# Recognition of a Rhodobacterales PAS Domain-Containing Protein by a Helical Minibinder

The target is a PAS domain-containing protein from Rhodobacterales; the sequence shown may be one domain of it.

Target sequence: MSITRKSHAFILSVRIPLTLADTRQPDAPLVLANPAFEELTGYPLEEVEGHNCRFLQGGIPQPEARSEIRAAIEEEREVQVMLKNRHRDGTVFDNLLFMYPLGEGLFLGSQFRMPATARIDSTIARHQEIVGVANALAEEMAGQRLKINRTSSDAVAQTVRAWMAKGY

Starting binder sequence: SLREELKDRFKILKKYKKKYDYSDEEIVEFLKGYLKFLIKMMGSPNPKKIYEENKKFIKKMVKNS

All structures and outcomes below were computed, not measured: each mutation was judged by how a structure prediction model rated the interface with and without it.

## Trial 1: Tyr20Phe/Phe37Trp

The parent sequence was the starting design. Its Tyr20, on helix 1, packed against target His8 and Leu12, while its backbone hydrogen-bonded to target Arg5. Binder Phe37, on helix 2, lay against target Phe10, Ala155 and Val156. The double variant was predicted to bind the target much worse, so the parent sequence was kept. The model settled on no reliable pose, leaving no new contacts to interpret. Both replacements were aromatic, so ring character alone was evidently not enough, but the two effects cannot be separated.

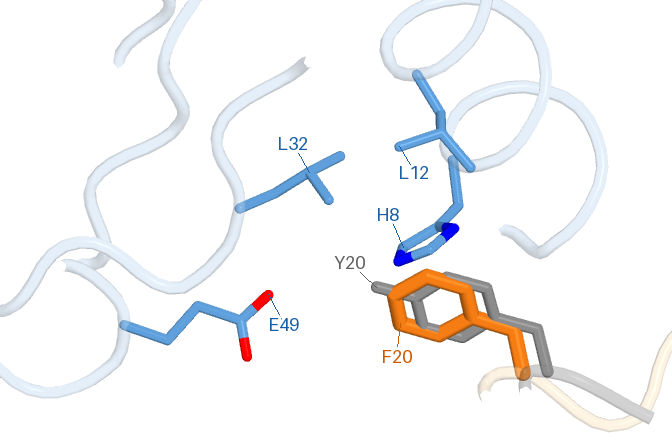
Close-up of Tyr20Phe, with the old side chain gray, the new one orange and target residues His8, Leu12, Leu32 and Glu49 blue. Throughout, dashed lines are the polar contacts of just the one model drawn; the discussion ignores those that don't recur across predictions.

## Trial 2: Phe37Tyr/Lys40Asp

Phe37 was again replaced, this time by the more polar tyrosine. Binder Lys40, further along helix 2, had only a marginal contact with target Gln158. Carrying both mutations, the modelled complex appeared far less stable than that of the parent sequence, which was retained. Again the predicted pose was unreliable. A hydroxyl group may have suited the largely nonpolar surroundings of Phe37 poorly, though the charge reversal at position 40 could equally have contributed.

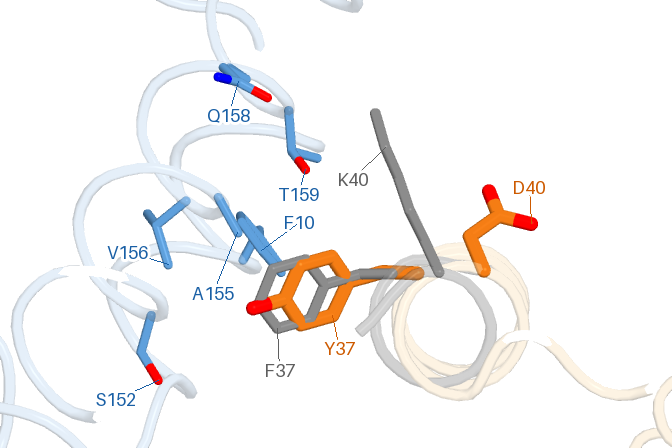
Close-up of Phe37Tyr/Lys40Asp, with target residues Phe10, Ser152, Ala155, Val156, Gln158 and Thr159.

## Trial 3: Asp21Asn/Lys40Arg

Consider Asp21Asn with Lys40Arg. Asp21 sat in the loop between helices 1 and 2, where its backbone hydrogen-bonded to target Arg5; Lys40 grazed target Gln158. The pair was not predicted to change binding appreciably, and the parent sequence stayed in place. Asn21 kept the backbone hydrogen bond, which does not depend on the side chain, and Arg40 preserved the positive charge without finding a lasting partner. The near-neutral result probably reflects how little the interface changed.

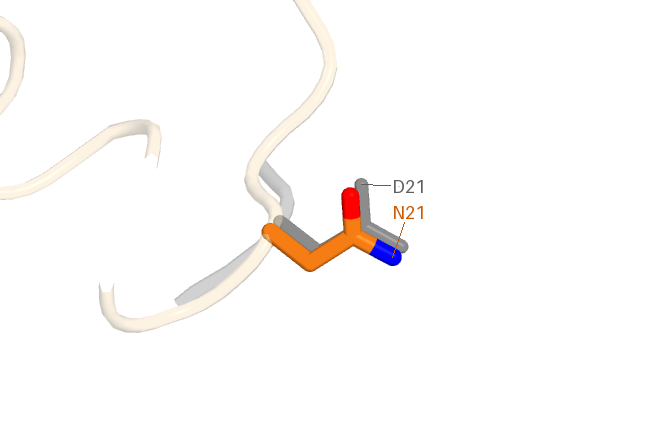
Close-up of Asp21Asn, with no target residue near enough to be drawn.

## Trial 4: Ser1Met/Arg9His

Binder Ser1 was remote from the target. Arg9, on helix 1, packed on target Ser13 and its side chain hydrogen-bonded to that residue's backbone, but it also lay near the like-charged target Arg15. Frankly, the double mutant looked like a large improvement in predicted binding, and it became the parent sequence. His9 kept the hydrogen bond and added packing on target Phe10 and Val14; Met1 made no contact. Histidine's ring, with less positive charge near Arg15, plausibly explains part of the gain.

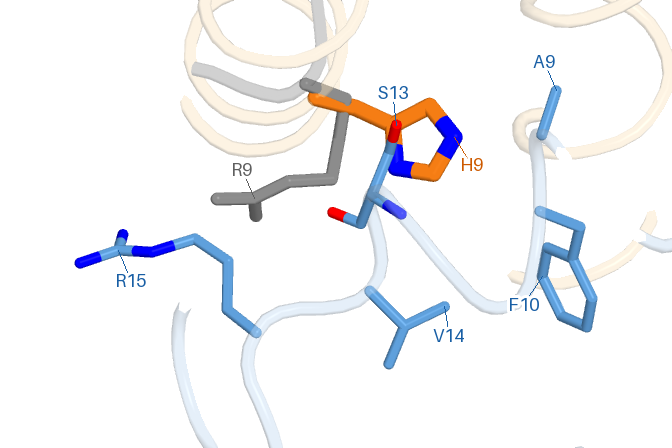
Close-up of Arg9His, with target residues Ala9, Phe10, Ser13, Val14 and Arg15.

## Trial 5: Asp8Lys/Met41Phe

Asp8, on binder helix 1, packed on target Arg15 and formed a salt bridge with it. Met41, on helix 2, rested on target Ser152 and Ala155. Predicted outcome for Asp8Lys/Met41Phe: a loss of affinity. The mutations were not carried forward. Lys8 still lay against Arg15, but attraction had given way to like-charge repulsion, a probable cause of the decline. Phe41 found no lasting contact, so its larger ring brought no visible compensation.

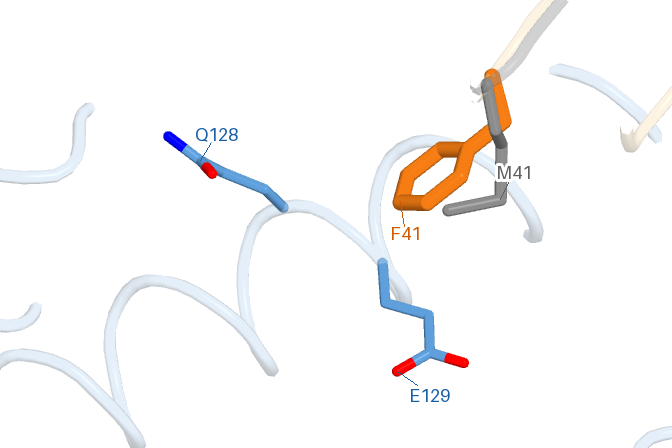
Close-up of Met41Phe, with the old binder laid onto the new pose and target residues Gln128 and Glu129 drawn.

## Trial 6: Gly33Phe/Lys60Glu

Gly33, on binder helix 2, only brushed target Lys6 and Trp163. Lys60, on helix 3, did not touch the target. The double variant was predicted to bind the target better, and it became the parent sequence. Phe33 now packed on target Lys6, Phe10, Ala136 and Glu140, and neighboring Phe37 shifted its contacts toward target Gly132 and Val133. Glu60 remained away from the interface. The new nonpolar surface at position 33 is the likeliest source of the gain, although position 60 was not tested alone.

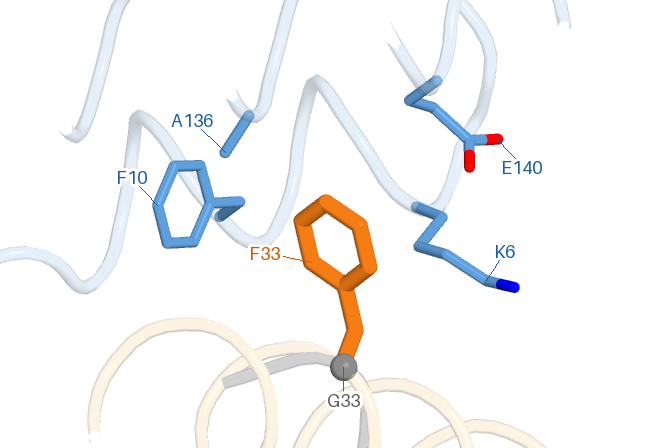
Close-up of Gly33Phe, with the old binder laid onto the new pose and target residues Lys6, Phe10, Ala136 and Glu140 drawn.

## Trial 7: Glu5Phe/Phe37Met

Glu5, on binder helix 1, formed a salt bridge with target Arg15. Phe37 packed on target Phe10, Gly132 and Val133. With both replaced, the modelled complex appeared far less stable than that of the parent sequence, which was kept. Met37 retained all of those contacts and added Ala136, whereas Phe5 had no lasting contact. The lost salt bridge is therefore the more visible defect, but the pairing leaves the share of each mutation open.

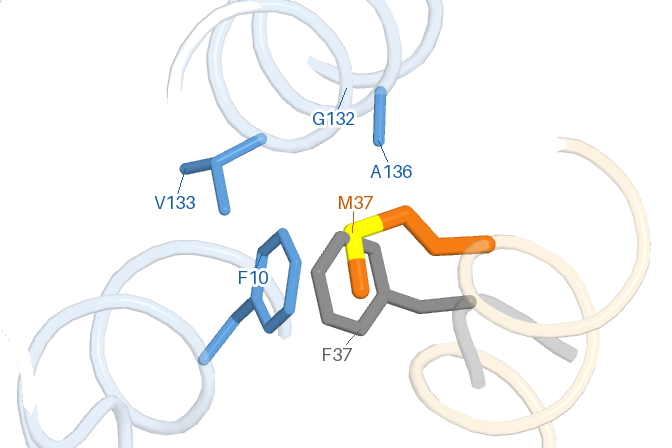
Close-up of Phe37Met, with target residues Phe10, Gly132, Val133 and Ala136.

## Trial 8: Glu26Gln/Phe33Val

Consider Glu26Gln with Phe33Val, both on binder helix 2. Glu26 formed a salt bridge with target Arg5; Phe33 packed on target Lys6, Phe10, Ala136 and Glu140. Together they were predicted to hurt binding severely, and the parent sequence was retained. No trustworthy pose emerged. Glutamine is uncharged and valine offers a smaller nonpolar surface, so either loss could have mattered.

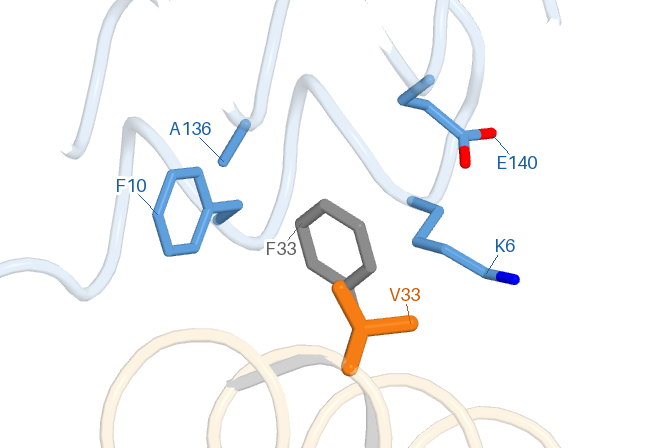
Close-up of Phe33Val, with the variant laid onto the earlier design's pose and target residues Lys6, Phe10, Ala136 and Glu140 drawn.

## Trial 9: Phe30Leu/Phe37Asn

Phe30, on binder helix 2, packed on target Arg5, Lys6 and Ala9. Phe37 covered target Phe10, Gly132 and Val133. Frankly, the double mutant looked like a large step backward in predicted binding, and it was set aside. Leu30 lost its contact with Arg5, and Asn37 touched only Ala136. Replacing a nonpolar ring with a small polar group at position 37 probably weakened the packing, with the shortfall at position 30 perhaps adding to it.

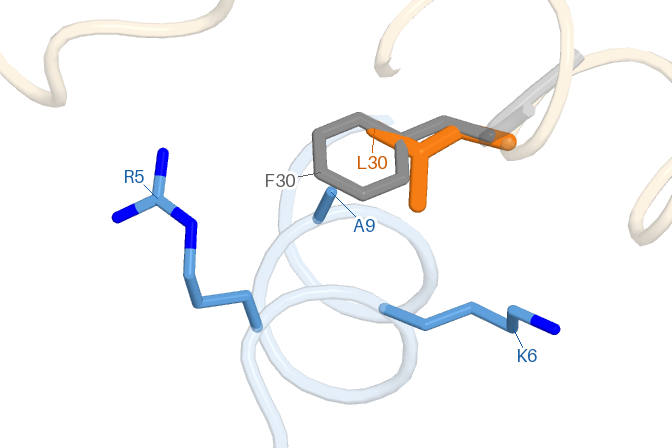
Close-up of Phe30Leu, with target residues Arg5, Lys6 and Ala9.

## Trial 10: Tyr22Met/Glu26Tyr

Tyr22, in the loop between helices 1 and 2, made only light contact with target Arg5, His8, Ala9 and Leu12. Glu26 held its salt bridge with target Arg5. Predicted outcome for Tyr22Met/Glu26Tyr: a large loss of affinity. The parent sequence was unchanged. The pose could not be read with confidence, but tyrosine cannot supply the negative charge that glutamate offered Arg5, a plausible contributor.

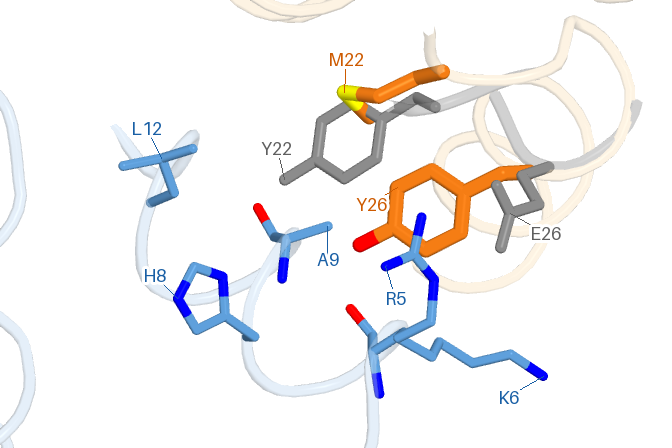
Close-up of Tyr22Met/Glu26Tyr, with the variant laid onto the earlier design's pose and target residues Arg5, Lys6, His8, Ala9 and Leu12 drawn.

## Trial 11: Tyr16Phe/Lys32Ile

Tyr16, on binder helix 1, packed on target Leu12 and Pro35. Lys32, on helix 2, had no lasting target contact. The double variant was predicted to bind the target better, and it became the parent sequence. Phe16 kept both contacts, and Ile32 still made none. Elsewhere, binder Glu29 gained a salt bridge with target Lys6. Removing a polar hydroxyl beside Leu12 and Pro35 may have helped, but the contacts do not establish which mutation was responsible.

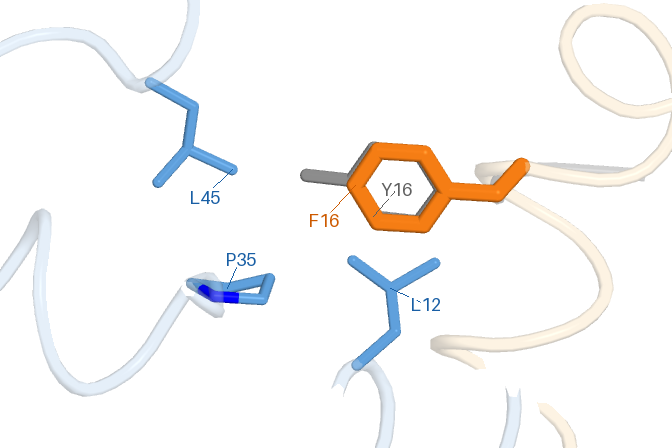
Close-up of Tyr16Phe, with target residues Leu12, Pro35 and Leu45.

## Trial 12: Glu5Asp/Ile12Lys

Glu5 was bound to target Arg15 by a salt bridge, and Ile12, also on binder helix 1, packed on target Ser13. Carrying both mutations, the modelled complex appeared far less stable than that of the parent sequence, which was kept. The binder shifted on the target: Asp5 lost its partner, Lys12 moved against target Glu129, and the Glu29 salt bridge disappeared. Aspartate's shorter side chain may not have reached Arg15, but the shift prevents a clean assignment.

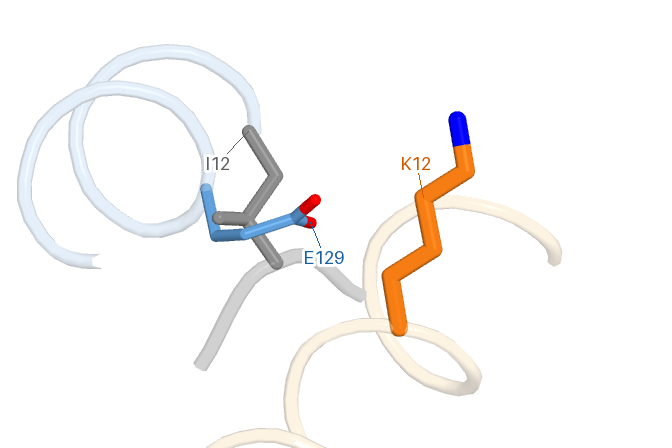
Close-up of Ile12Lys, with the old binder laid onto the new pose and target residue Glu129 drawn.

## Trial 13: Phe16Leu/Glu26Leu

Consider Phe16Leu with Glu26Leu. Phe16 packed on target Leu12 and Pro35, and Glu26 paired with target Arg5. The combination was predicted to hurt binding badly, so neither mutation was retained. Leu16 touched Leu12 and Ser13 but no longer Pro35; Leu26 had only a faint contact with Arg5. An uncharged side chain could not replace the salt bridge, which probably accounts for part of the loss.

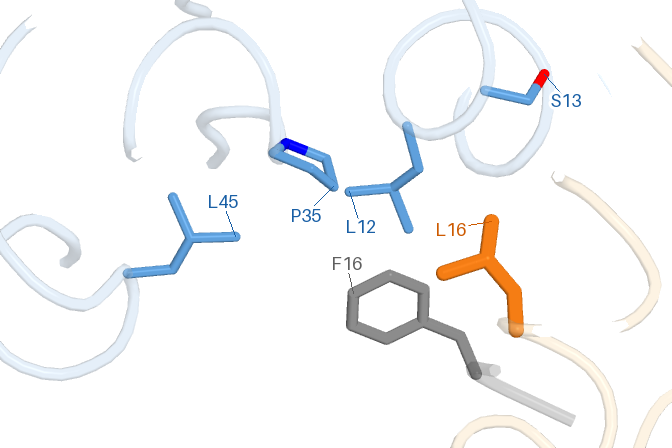
Close-up of Phe16Leu, with target residues Leu12, Ser13, Pro35 and Leu45.

## Trial 14: Phe33Ala/Lys40Arg

Phe33 packed on target Lys6, Phe10, Ala136 and Glu140. Lys40 now formed a salt bridge with target Glu139, although target Arg145 lay close by. Frankly, the double mutant looked like a step backward in predicted binding, and the parent sequence remained. Ala33 touched only Trp163, while Arg40 exchanged its salt bridge for a hydrogen bond to Thr159. The small alanine side chain probably left much of Phe33's former packing unfilled.

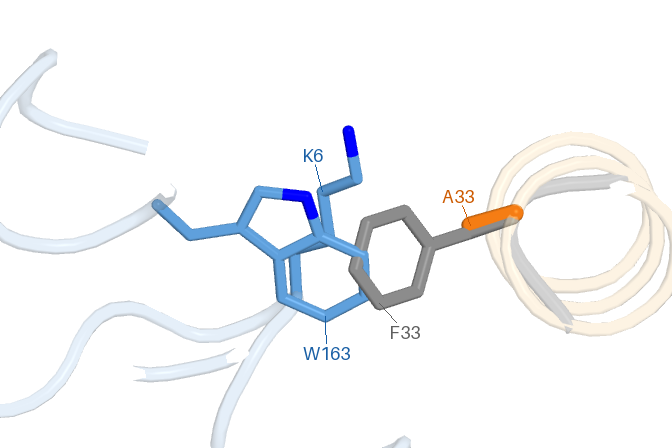
Close-up of Phe33Ala, with the old binder laid onto the new pose and target residues Lys6 and Trp163 drawn.

## Trial 15: Leu13Phe/Tyr22Leu

Leu13, on binder helix 1, packed on target Ser13; Tyr22 lay lightly against target Arg5, His8, Ala9 and Leu12. Predicted outcome for Leu13Phe/Tyr22Leu: a large loss of affinity. The parent sequence was kept. With no dependable pose, the contacts could not explain the result. Phenylalanine's greater bulk may have fitted poorly at position 13, but this remains tentative.

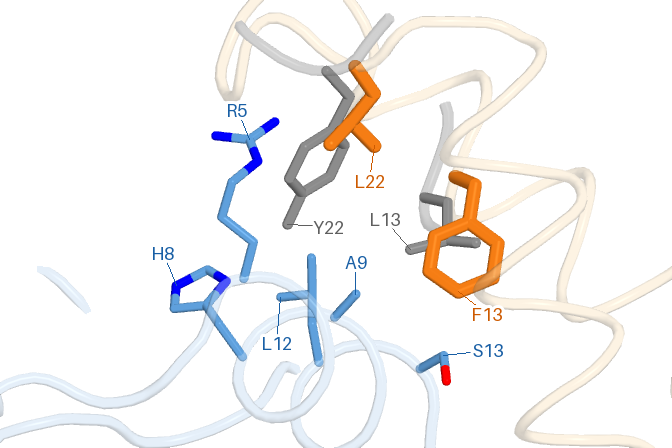
Close-up of Leu13Phe/Tyr22Leu, with target residues Arg5, His8, Ala9, Leu12 and Ser13.

## Trial 16: His9Gln/Val28Glu

His9 packed on target Ser13 and Val14, with its side chain hydrogen-bonded to the Ser13 backbone. Val28, on binder helix 2, had no lasting target contact. The double variant was predicted to bind the target much worse, and it was not adopted. Gln9 still hydrogen-bonded to Ser13 but lost Val14, and Glu28 touched nothing. The missing ring may explain part of the loss; the contacts do not reveal what Glu28 contributed.

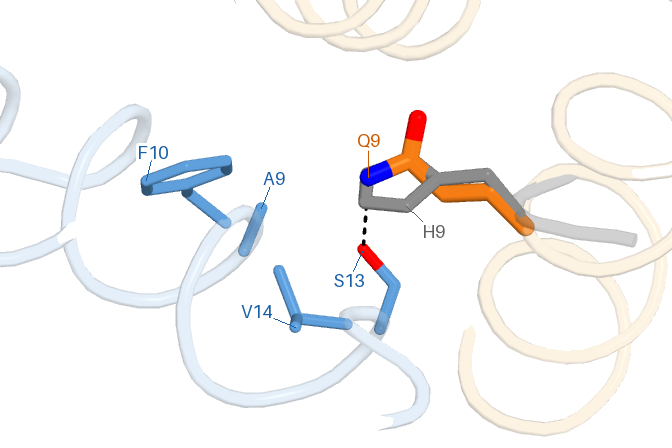
Close-up of His9Gln, with target residues Ala9, Phe10, Ser13 and Val14.

## Trial 17: Phe30Trp/Lys40Met

Phe30 packed on target Arg5, Lys6 and Ala9, and Lys40 formed its salt bridge with target Glu139. Carrying both mutations, the modelled complex appeared less stable than that of the parent sequence, which was retained. Trp30 preserved all three contacts, while Met40 only skimmed Gly132. Loss of the charge pairing with Glu139 is a reasonable partial explanation, though the larger ring at position 30 cannot be excluded.

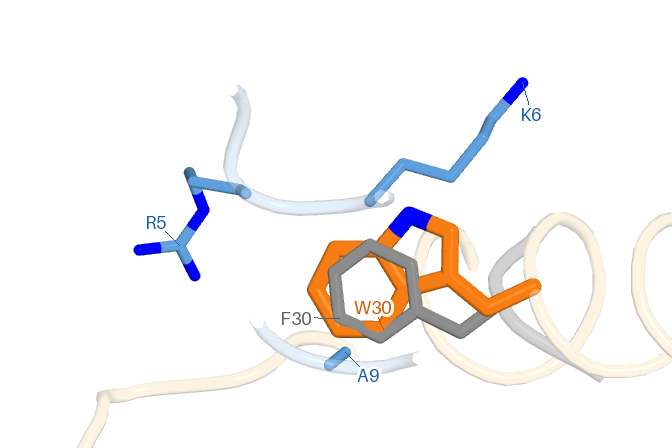
Close-up of Phe30Trp, with target residues Arg5, Lys6 and Ala9.

## Trial 18: Asp24Asn/Phe33Gly

Consider Asp24Asn with Phe33Gly. Asp24, on binder helix 2, had no lasting target contact, whereas Phe33 packed on target Lys6, Phe10, Ala136 and Glu140. Together they were predicted to hurt binding severely, and the parent sequence stood. Gly33 barely met Lys6, and the salt bridge between binder Glu29 and target Lys6 was also lost. Removing the entire aromatic side chain probably contributed heavily, although Asp24Asn was not isolated.

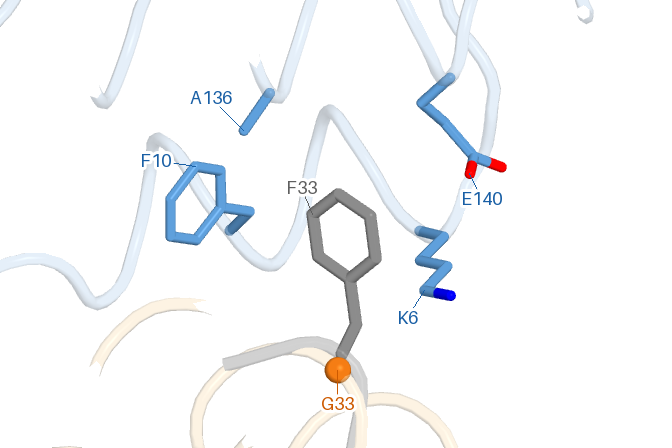
Close-up of Phe33Gly, with target residues Lys6, Phe10, Ala136 and Glu140.

## The final design

The overall best was the parent sequence established in Trial 11, carrying Ser1Met, Arg9His, Tyr16Phe, Lys32Ile, Gly33Phe and Lys60Glu. Its predicted binding was far better than that of the starting design.

Final binder sequence: MLREELKDHFKILKKFKKKYDYSDEEIVEFLIFYLKFLIKMMGSPNPKKIYEENKKFIKEMVKNS

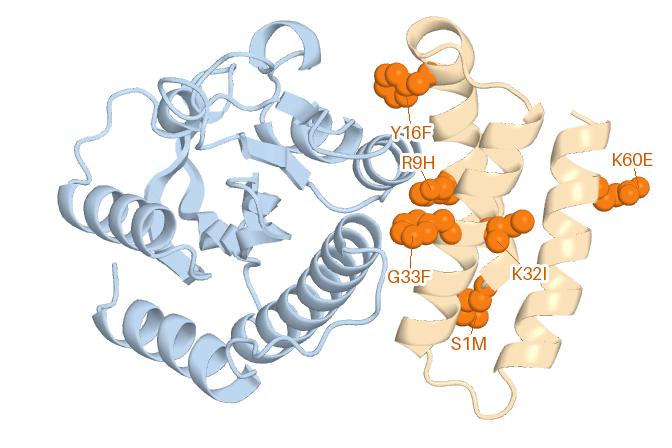
The whole final complex, with the target pale blue, the binder pale orange and the side chains that differ from the start shown as orange spheres.

## What this target wants from a binder

The predictions favor a two-helix surface that combines nonpolar packing with well-placed charges. On binder helix 2, position 33 has the most consistent support: phenylalanine arrived with a gain, and valine, alanine and glycine each accompanied a loss. Phenylalanine is also favored at positions 30 and 37, facing target Arg5, Lys6 and Ala9 and target Phe10, Gly132 and Val133 respectively. Every replacement tried there fared worse, but always alongside another mutation.

Negative charge is favored opposite the target's arginines: glutamate at positions 5 and 26, and aspartate at position 8. Shortening, neutralizing or reversing these charges accompanied losses. At position 40, lysine is a sensible choice near Glu139; arginine was tolerated in one early background, so the requirement is less certain.

On helix 1, histidine at position 9 is favored over arginine or glutamine, and phenylalanine at position 16 over tyrosine or leucine. Leucine at 13, isoleucine at 12 and tyrosine at 20 and 22 are best kept, on thinner evidence. The predictions advise against placing positive charge near Arg15, trimming the aromatic residues of helix 2, or assuming that preserved contacts guarantee preserved affinity. Because the mutations were tested in pairs, single substitutions would be needed to settle the individual contributions.